Side-chain replacements in a minibinder against a DUF7660 domain-containing protein

The target was a DUF7660 domain-containing protein.

Target sequence: MQKTLFEIVNEVQDEATFIAFLSALSIDRQAHGDEWQQDSIDSFLEAAVDWGRESVEGLTHYEKPDNPWKRCAQIMYMGKIYE

Starting binder sequence: MKKLYEVVVIVFYKGGFMVVIAKIKAESMLDAIREAYKEAVKMLKEKKIKEYSMIIRARNLDSGKREIFKFDYTGGKYTPIKNANPRFKEIVNQ

Modelled complex:
């Protein structure tokens, strides 16, 4: 069974799994581009920055992971869907 | 007349997050949001997640109009997140 992109993000824990996430994100852009809320690299990065800044201290029900690879992956994933 | 909406639901909870992305034909944007909200709550119940933060973004694919709702569900009580659309109660109260 194929894992969803957010399942892959949640499994990131090191350099290897982070690189695997980047590959999955690239494939997701090609296969599911209509689900992406951003249509440019600039707006993708802006969304990631916006969510990253809003969540730097965590959120009520979001616990920022201690693992920097996972945290970075979560920030990048939010570039797809956050506004 | 039904129109096509794209609804993105982001849910944060202890231990993770999940995302629902759906294209929904509905009579109104609020109806589309309610449908996506119910699907997300169904998934949360299946996972036995009782407290969460939810962000719902909807877009009318014909007009481009957008709505964003953000709220917390903690201790059986819904509360808005700062700068949230105050009409979130129309989504959570059936």
């Amino acid at each position: 069974m194929q894992k969803t992109l957010f399942e892959i993000v949640n499994e990131v824990q090191d350099e290897a799994t982070f690189i695997a996430f980047l590959s999955a994100l690239s494939i997701d852009r090609q296969a599911h581009g209509d689900e992406w809320q951003q249509d440019s690299i600039d707006s993708f990065l802006e969304a990631a920055v916006d969510w990253g800044r809003e969540s730097v201290e965590g959120l009520t029900h979001y616990e920022k992971p201690d693992n920097p690879w996972k945290r970075c992956a979560q920030i990048m994933y939010m570039g797809k869907i956050y506004e | 007349m039904k129109k096509l909406y794209e609804v993105v639901v982001i849910v944060f909870y202890k231990g993770g997050f999940m995302v629902v992305i759906a294209k929904i034909k509905a009579e109104s944007m609020l109806d589309a949001i309610r449908e996506a909200y119910k699907e997300a709550v169904k998934m949360l119940k299946e996972k036995k997640i009782k407290e969460y933060s939810m962000i719902i973004r909807a877009r009318n694919l014909d007009s481009g109009k957008r709505e964003i709702f953000k709220f917390d569900y903690t201790g059986g009580k819904y509360t808005p997140i700062k700068n949230a659309n105050p009409r979130f109660k129309e989504i959570v109260n059936q």

All structures and binding outcomes described here were predicted by computation, and none was measured in an experiment.

1. The first mutant carried V19->P in the binder's second strand, where valine lay against target Y77 and I81. Predicted affinity was essentially unchanged, and the starting design remained the current lead. Proline kept the contact with target Y77 but exchanged I81 for F6. Elsewhere, binder I10 reached target Y82, while binder F17 lost touch with target V9. Proline usually suits a strand poorly, but here the nonpolar contacts gained may have balanced those lost.

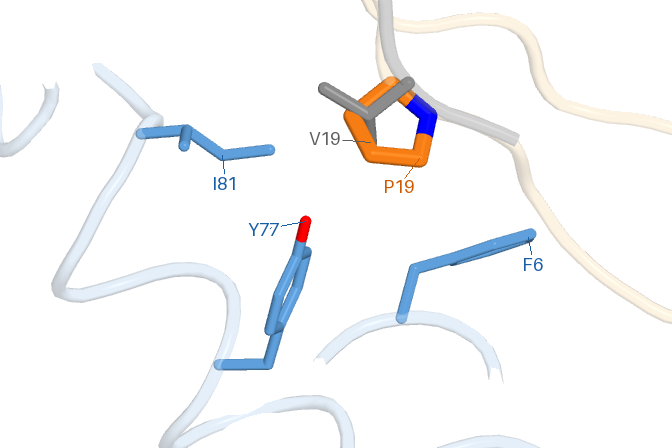
Binder V19->P beside target F6, Y77 and I81, with the old side chain in gray, the new one in orange and target residues in blue. The close-ups each come from a single predicted structure, whose polar contacts are dashed; a bond that most other predictions lack is treated as absent in the text.

2. The replacements I10->V and Y73->E were made together. Binder I10, in the first strand, rested on target I81, while binder Y73, in the fourth, only grazed target H61. The pair was predicted to diminish binding and was dropped. The mutant could not be placed reliably on the target, so its contacts were unknown. A shorter nonpolar side chain at position 10 or a charge in place of the ring at 73 could have been responsible, but their effects could not be separated.

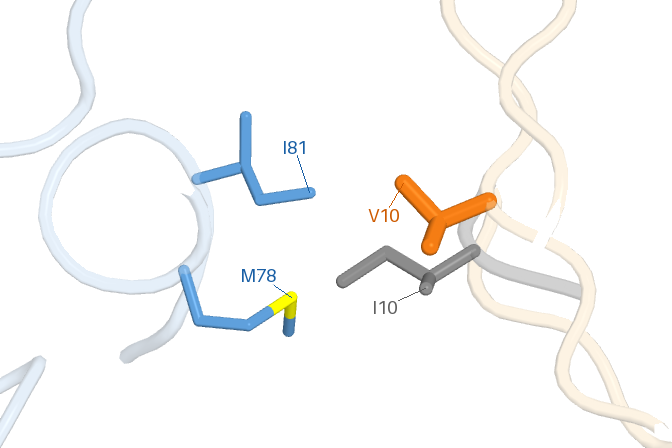
Binder I10->V, shown with target M78 and I81.

3. In the binder's second strand, F17->L replaced an aromatic ring that touched target F6, V9, Q74, Y77 and M78, all in helices. The modelled interaction became much stronger, and this mutant became the current lead. Leucine lay against target F6 and Y77, and its backbone formed a hydrogen bond with target N10. Binder S53 also gained a hydrogen bond to the backbone of target H61. The smaller side chain touched less of the target, but it may have let the strand settle where these hydrogen bonds could form.

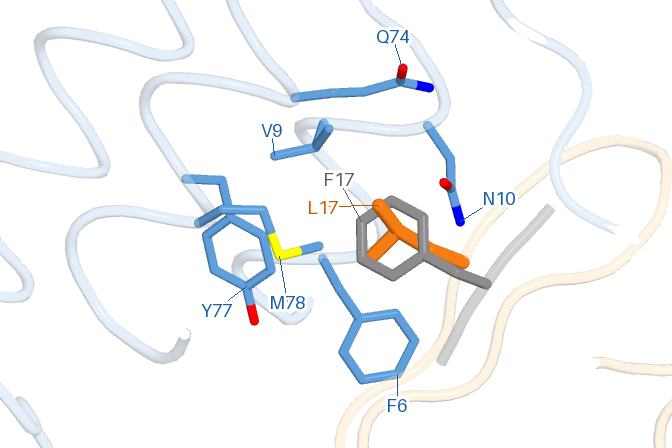
Binder F17->L among target F6, V9, N10, Q74, Y77 and M78.

4. The next mutant, V8->S, altered a valine in the binder's first strand that sat against target Q37. Predicted affinity was far lower than that of the current lead, so valine stayed. No dependable arrangement of the complex emerged. Serine is smaller, more polar and less inclined to form strands than valine, so it may have cost both nonpolar contact and support for the binder's sheet.

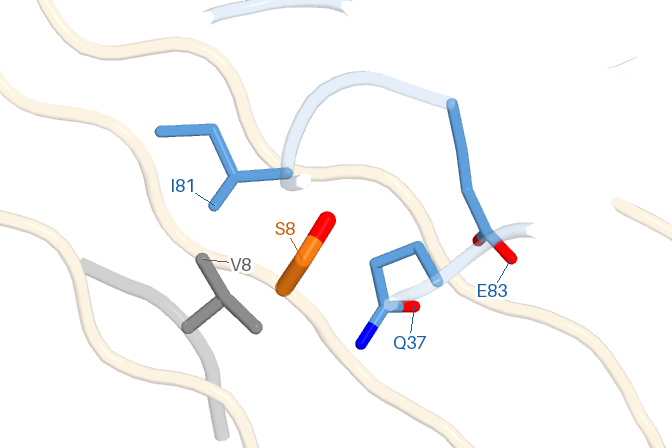
Binder V8->S, with target Q37, I81 and E83.

5. The replacement K23->Q was made in the binder's second strand, at a lysine that formed a salt bridge with target D34. It was predicted to diminish binding sharply and was not kept. The binder's position became uncertain, leaving no new contacts to interpret. Glutamine can form hydrogen bonds but has no charge, which suggested that attraction to the target's aspartate had helped to locate the binder.

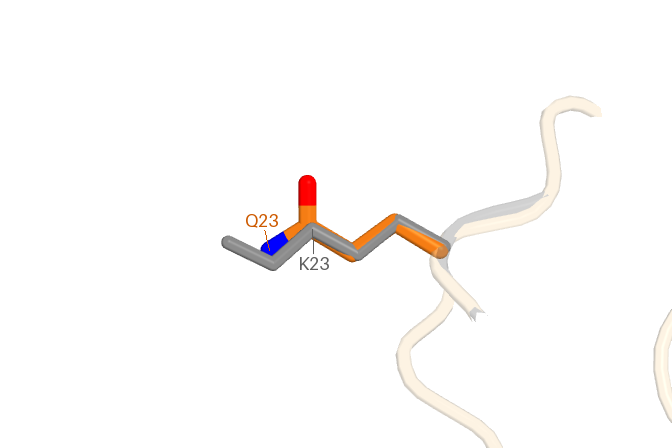
Binder K23->Q, with the old binder laid onto the new pose and no target residue close enough to be drawn.

6. Two replacements in the binder's third strand, S53->T and R57->Q, came in one mutant. In the current lead, S53 touched target H61 and hydrogen-bonded to its backbone, while R57 lay along target Q37 and hydrogen-bonded to it. Predicted affinity was higher, and both replacements were carried forward. Binder T53 retained the bond to the target H61 backbone. Binder Q57 left target Q37, hydrogen-bonded to the backbone of target I81 and E83, and rested against target Y82 and E83. This hold on the end of the target chain was a plausible source of the gain, although neither replacement was tested alone.

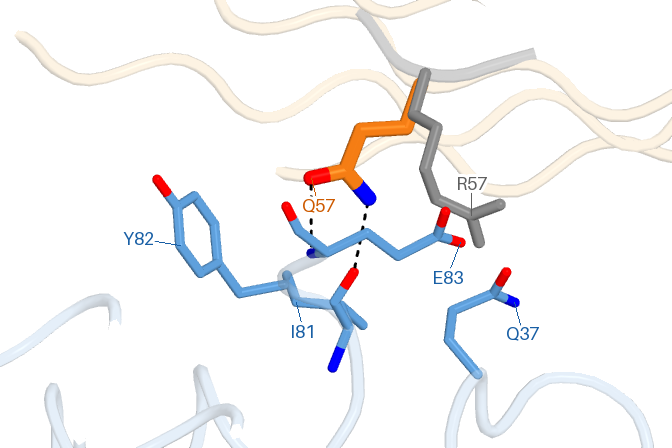
Binder R57->Q, shown with target Q37, I81, Y82 and E83.

7. In the binder's fourth strand, D72->N changed an aspartate that touched target T60 and formed a hydrogen bond with it. The modelled interaction grew much weaker, and the current lead was retained. Asparagine made the same kinds of contact with target T60, so the contacts did not explain the loss. The negative charge may have mattered, since a carboxylate generally accepts a stronger hydrogen bond than a neutral amide does.

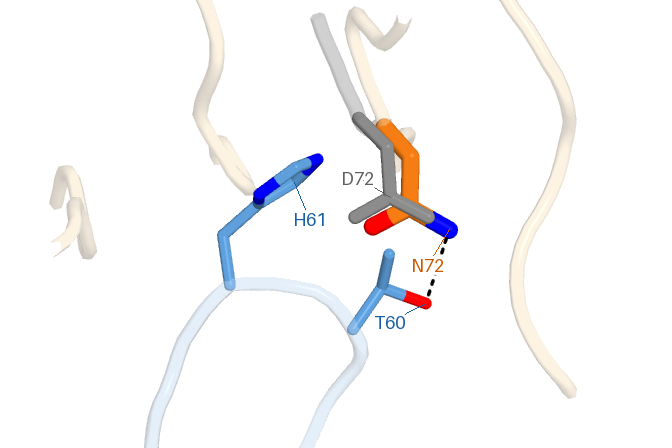
Binder D72->N beside target T60 and H61.

8. The mutant L17->V returned to binder position 17, where leucine touched target F6 and Y77 and bonded through its backbone to target N10. Predicted binding hardly moved, and leucine stayed in the current lead. Valine preserved the hydrogen bond and the contact with target Y77 but no longer reached F6. Taken with the phenylalanine result, this suggested that a modest aliphatic side chain permitting the backbone bond mattered more than broad coverage of the target's helices.

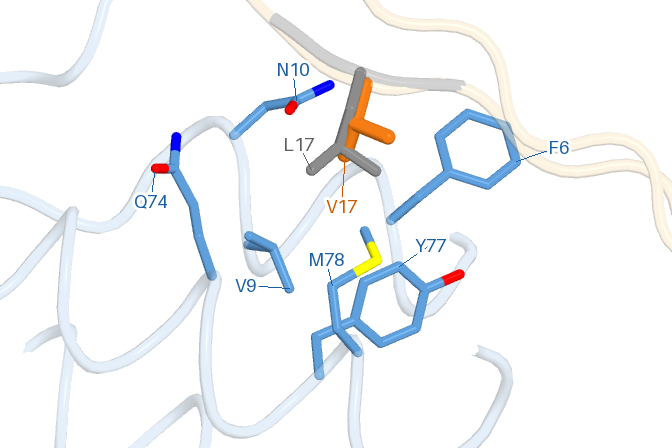
Binder L17->V among target F6, V9, N10, Q74, Y77 and M78.

9. The replacement E51->H fell in a binder loop, where glutamate leaned against target H61. Predicted affinity was lower, and the mutant was set aside. The new histidine still touched target H61, so no lost contact accounted for the result. One possibility was that a negative charge suited the neighborhood of the target's histidine, whose ring can carry a positive charge.

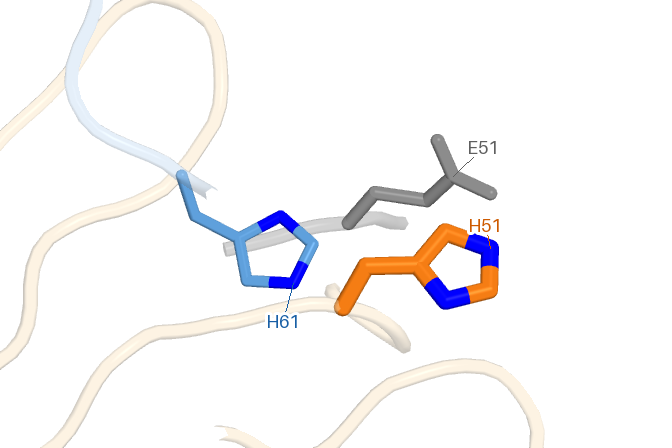
Binder E51->H next to target H61.

10. This mutant combined M18->W in the binder's second strand with R66->K in its fourth. The methionine had contacted target F6, and the arginine had formed a salt bridge with target E83. Together the replacements weakened the modelled interaction, and neither was adopted. Tryptophan still met target F6, while lysine kept the salt bridge and also lay against target E83. These contacts offered no clear explanation, and the cost could have come from the bulkier ring, the different charged group or both.

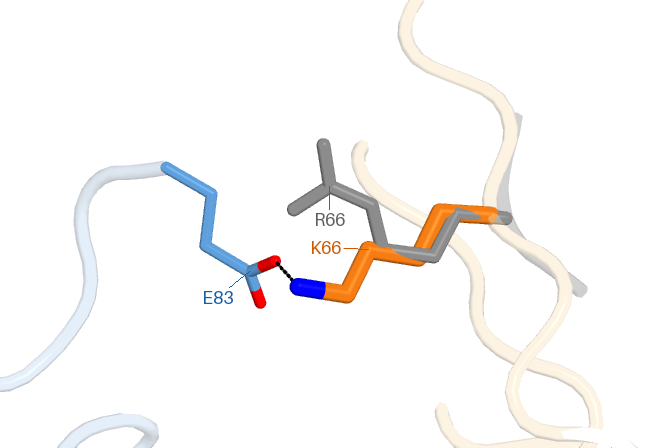
Binder R66->K, shown with target E83.

11. With Y52->F, a hydroxyl group was removed from a tyrosine in the binder's third strand that made only glancing contact with target H61. Predicted affinity stayed about level, and the current lead kept its tyrosine. Phenylalanine likewise just brushed target H61. The hydroxyl therefore seemed to contribute little to the interface.

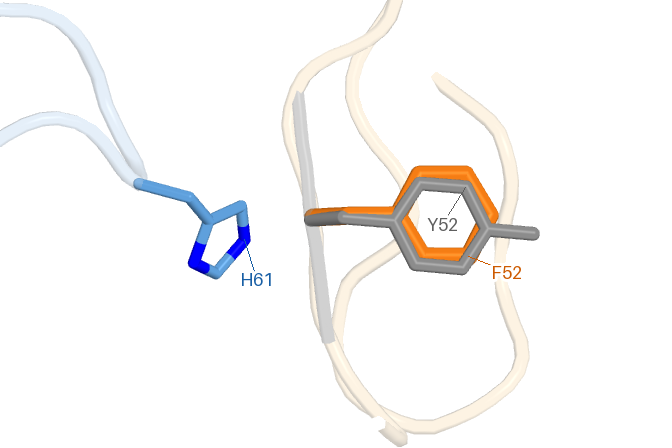
Binder Y52->F, shown with target H61.

12. The replacement E51->S put a small polar residue in place of the binder's loop glutamate, which contacted target H61. This was predicted to diminish binding, so glutamate was retained. Serine remained in contact with target H61, as histidine had. Because two side chains of quite different size both kept the contact and both fared worse, the loss of negative charge was a likelier cause than size.

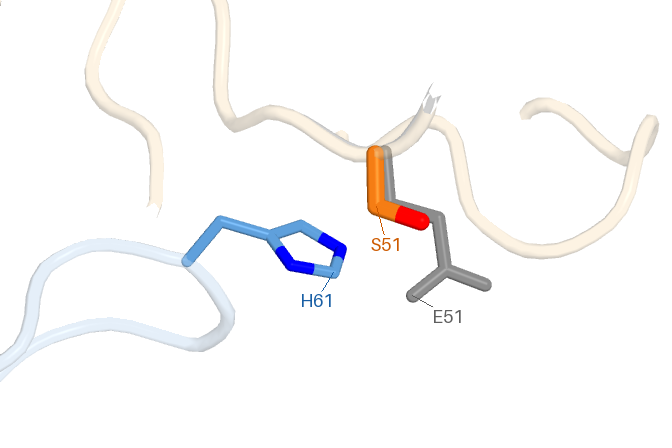
Binder E51->S next to target H61.

13. The mutant I10->W introduced a large aromatic residue into the binder's first strand, where the current lead's isoleucine nestled against target M78, I81 and Y82. Predicted affinity fell steeply, and isoleucine stayed. The complex could not be modelled with confidence, so the tryptophan's contacts could not be trusted. Its rigid double ring was probably too large for a nonpolar patch that isoleucine already fitted.

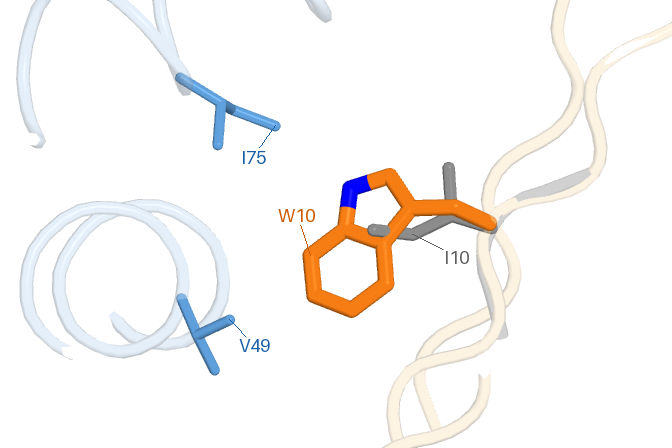
Binder I10->W, with the old binder laid onto the new pose and target V49 and I75 drawn.

14. Earlier in the binder's first strand, E6->Q replaced a glutamate that hydrogen-bonded to target Q37. The change was predicted to boost binding, and the mutant became the current lead. Glutamine kept the bond to target Q37 and added one to the backbone of target D34. Unlike a carboxylate, its amide can donate a hydrogen bond to a backbone carbonyl, which probably helped. Removing a negative charge near target D34 and E35 may also have eased repulsion.

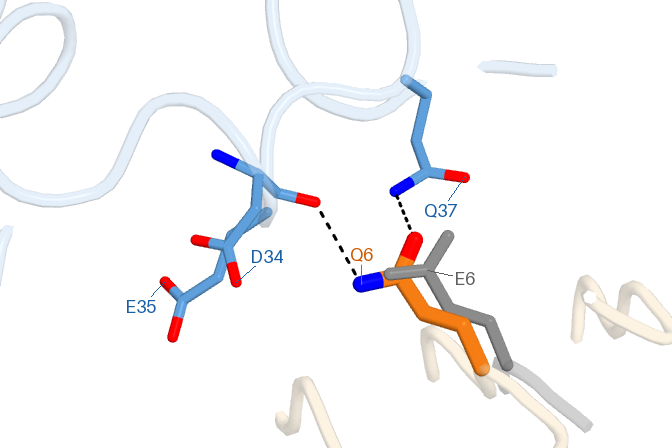
Binder E6->Q beside target D34, E35 and Q37.

15. In the binder's fourth strand, K70->R altered a lysine that formed a salt bridge with target E54 and a hydrogen bond with target Y82. The modelled interaction was about as strong as before, and the replacement was not carried forward. Arginine made neither bond and only skimmed target Y82 and E83. The lysine's bonds may have been worth little, or the retained positive charge may have been enough near the target's acidic residues.

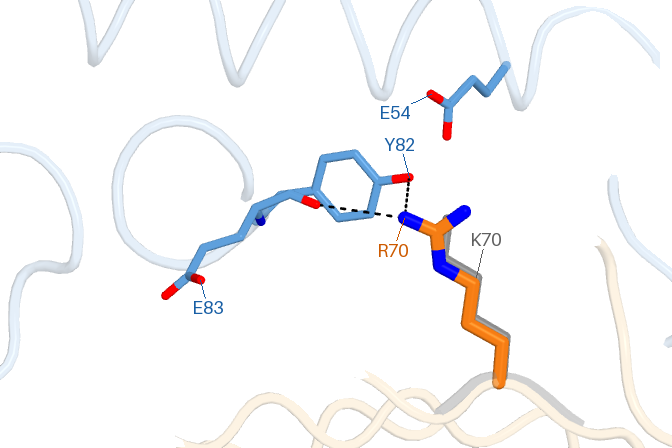
Binder K70->R, with target E54, Y82 and E83.

16. The replacement F12->Y added a hydroxyl to a ring in the binder's first strand that sat among target W51, L59, Y62 and M78. Predicted affinity showed no clear change, and the current lead stood. Tyrosine hydrogen-bonded to target W51 and stayed against W51, L59 and Y62, but lost M78. Binder V8 gained contact with target I81, and binder L17 traded target F6 for Q74 and M78. Meanwhile, target H61 lost its contact with binder E51 and its backbone hydrogen bond with binder T53. The gains and losses appeared to cancel.

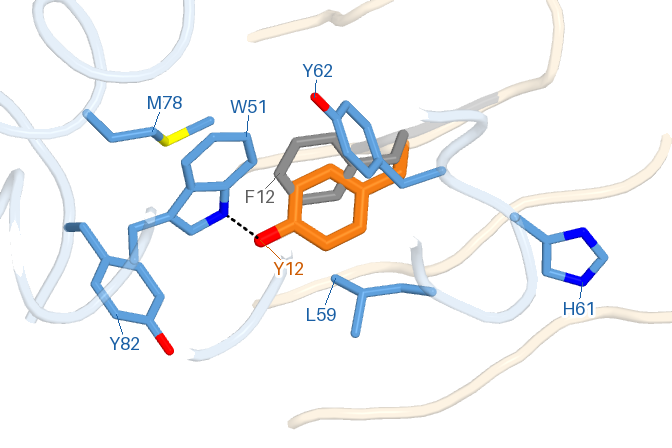
Binder F12->Y among target W51, L59, H61, Y62, M78 and Y82.

The best design overall was mutant 14, which carried E6->Q, F17->L, S53->T and R57->Q. Its predicted affinity was far higher than that of the starting design, and its interface was modelled with confidence.

Final binder sequence: MKKLYQVVVIVFYKGGLMVVIAKIKAESMLDAIREAYKEAVKMLKEKKIKEYTMIIQARNLDSGKREIFKFDYTGGKYTPIKNANPRFKEIVNQ

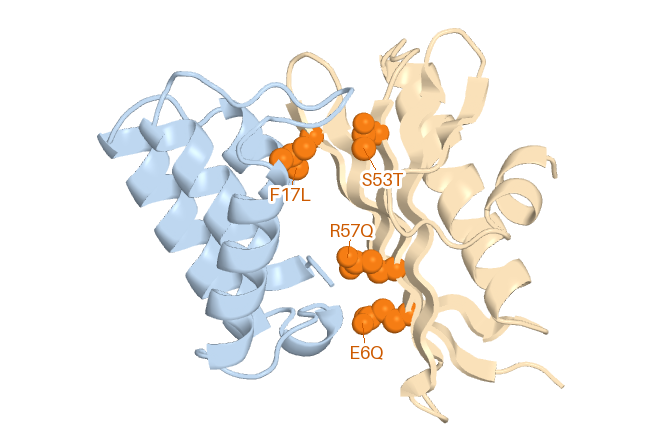
The whole final complex, with the target in pale blue, the binder in pale orange and the side chains that differ from the start as orange spheres.

For this target, the predictions favored a binder with a closely fitted nonpolar face on its first two strands. Binder I10 met target M78, I81 and Y82, and an aromatic ring at binder position 12, either phenylalanine or tyrosine, met target W51, L59 and Y62. At binder position 17, leucine or valine was preferred to phenylalanine, each touching target Y77 while the backbone bonded to target N10. Valine was favored over serine at binder position 8, against target Q37, whereas position 19 accepted valine or proline.

Around that face, the predictions favored particular polar groups on the binder: a positive charge at 23 for target D34, aspartate at 72 for target T60, glutamate at 51 beside target H61, and a neutral amide at 6 for target Q37 and the D34 backbone. Binder T53 and Q57, both bonding to the target's backbone, were favored as a pair, while binder positions 52 and 70 tolerated conservative replacements. The changes most strongly disfavored were tryptophan at binder position 10, serine at 8, and neutral amides in place of the charges at 23 and 72. Histidine or serine at 51 carried a smaller predicted cost, as did the combinations of I10->V with Y73->E and M18->W with R66->K.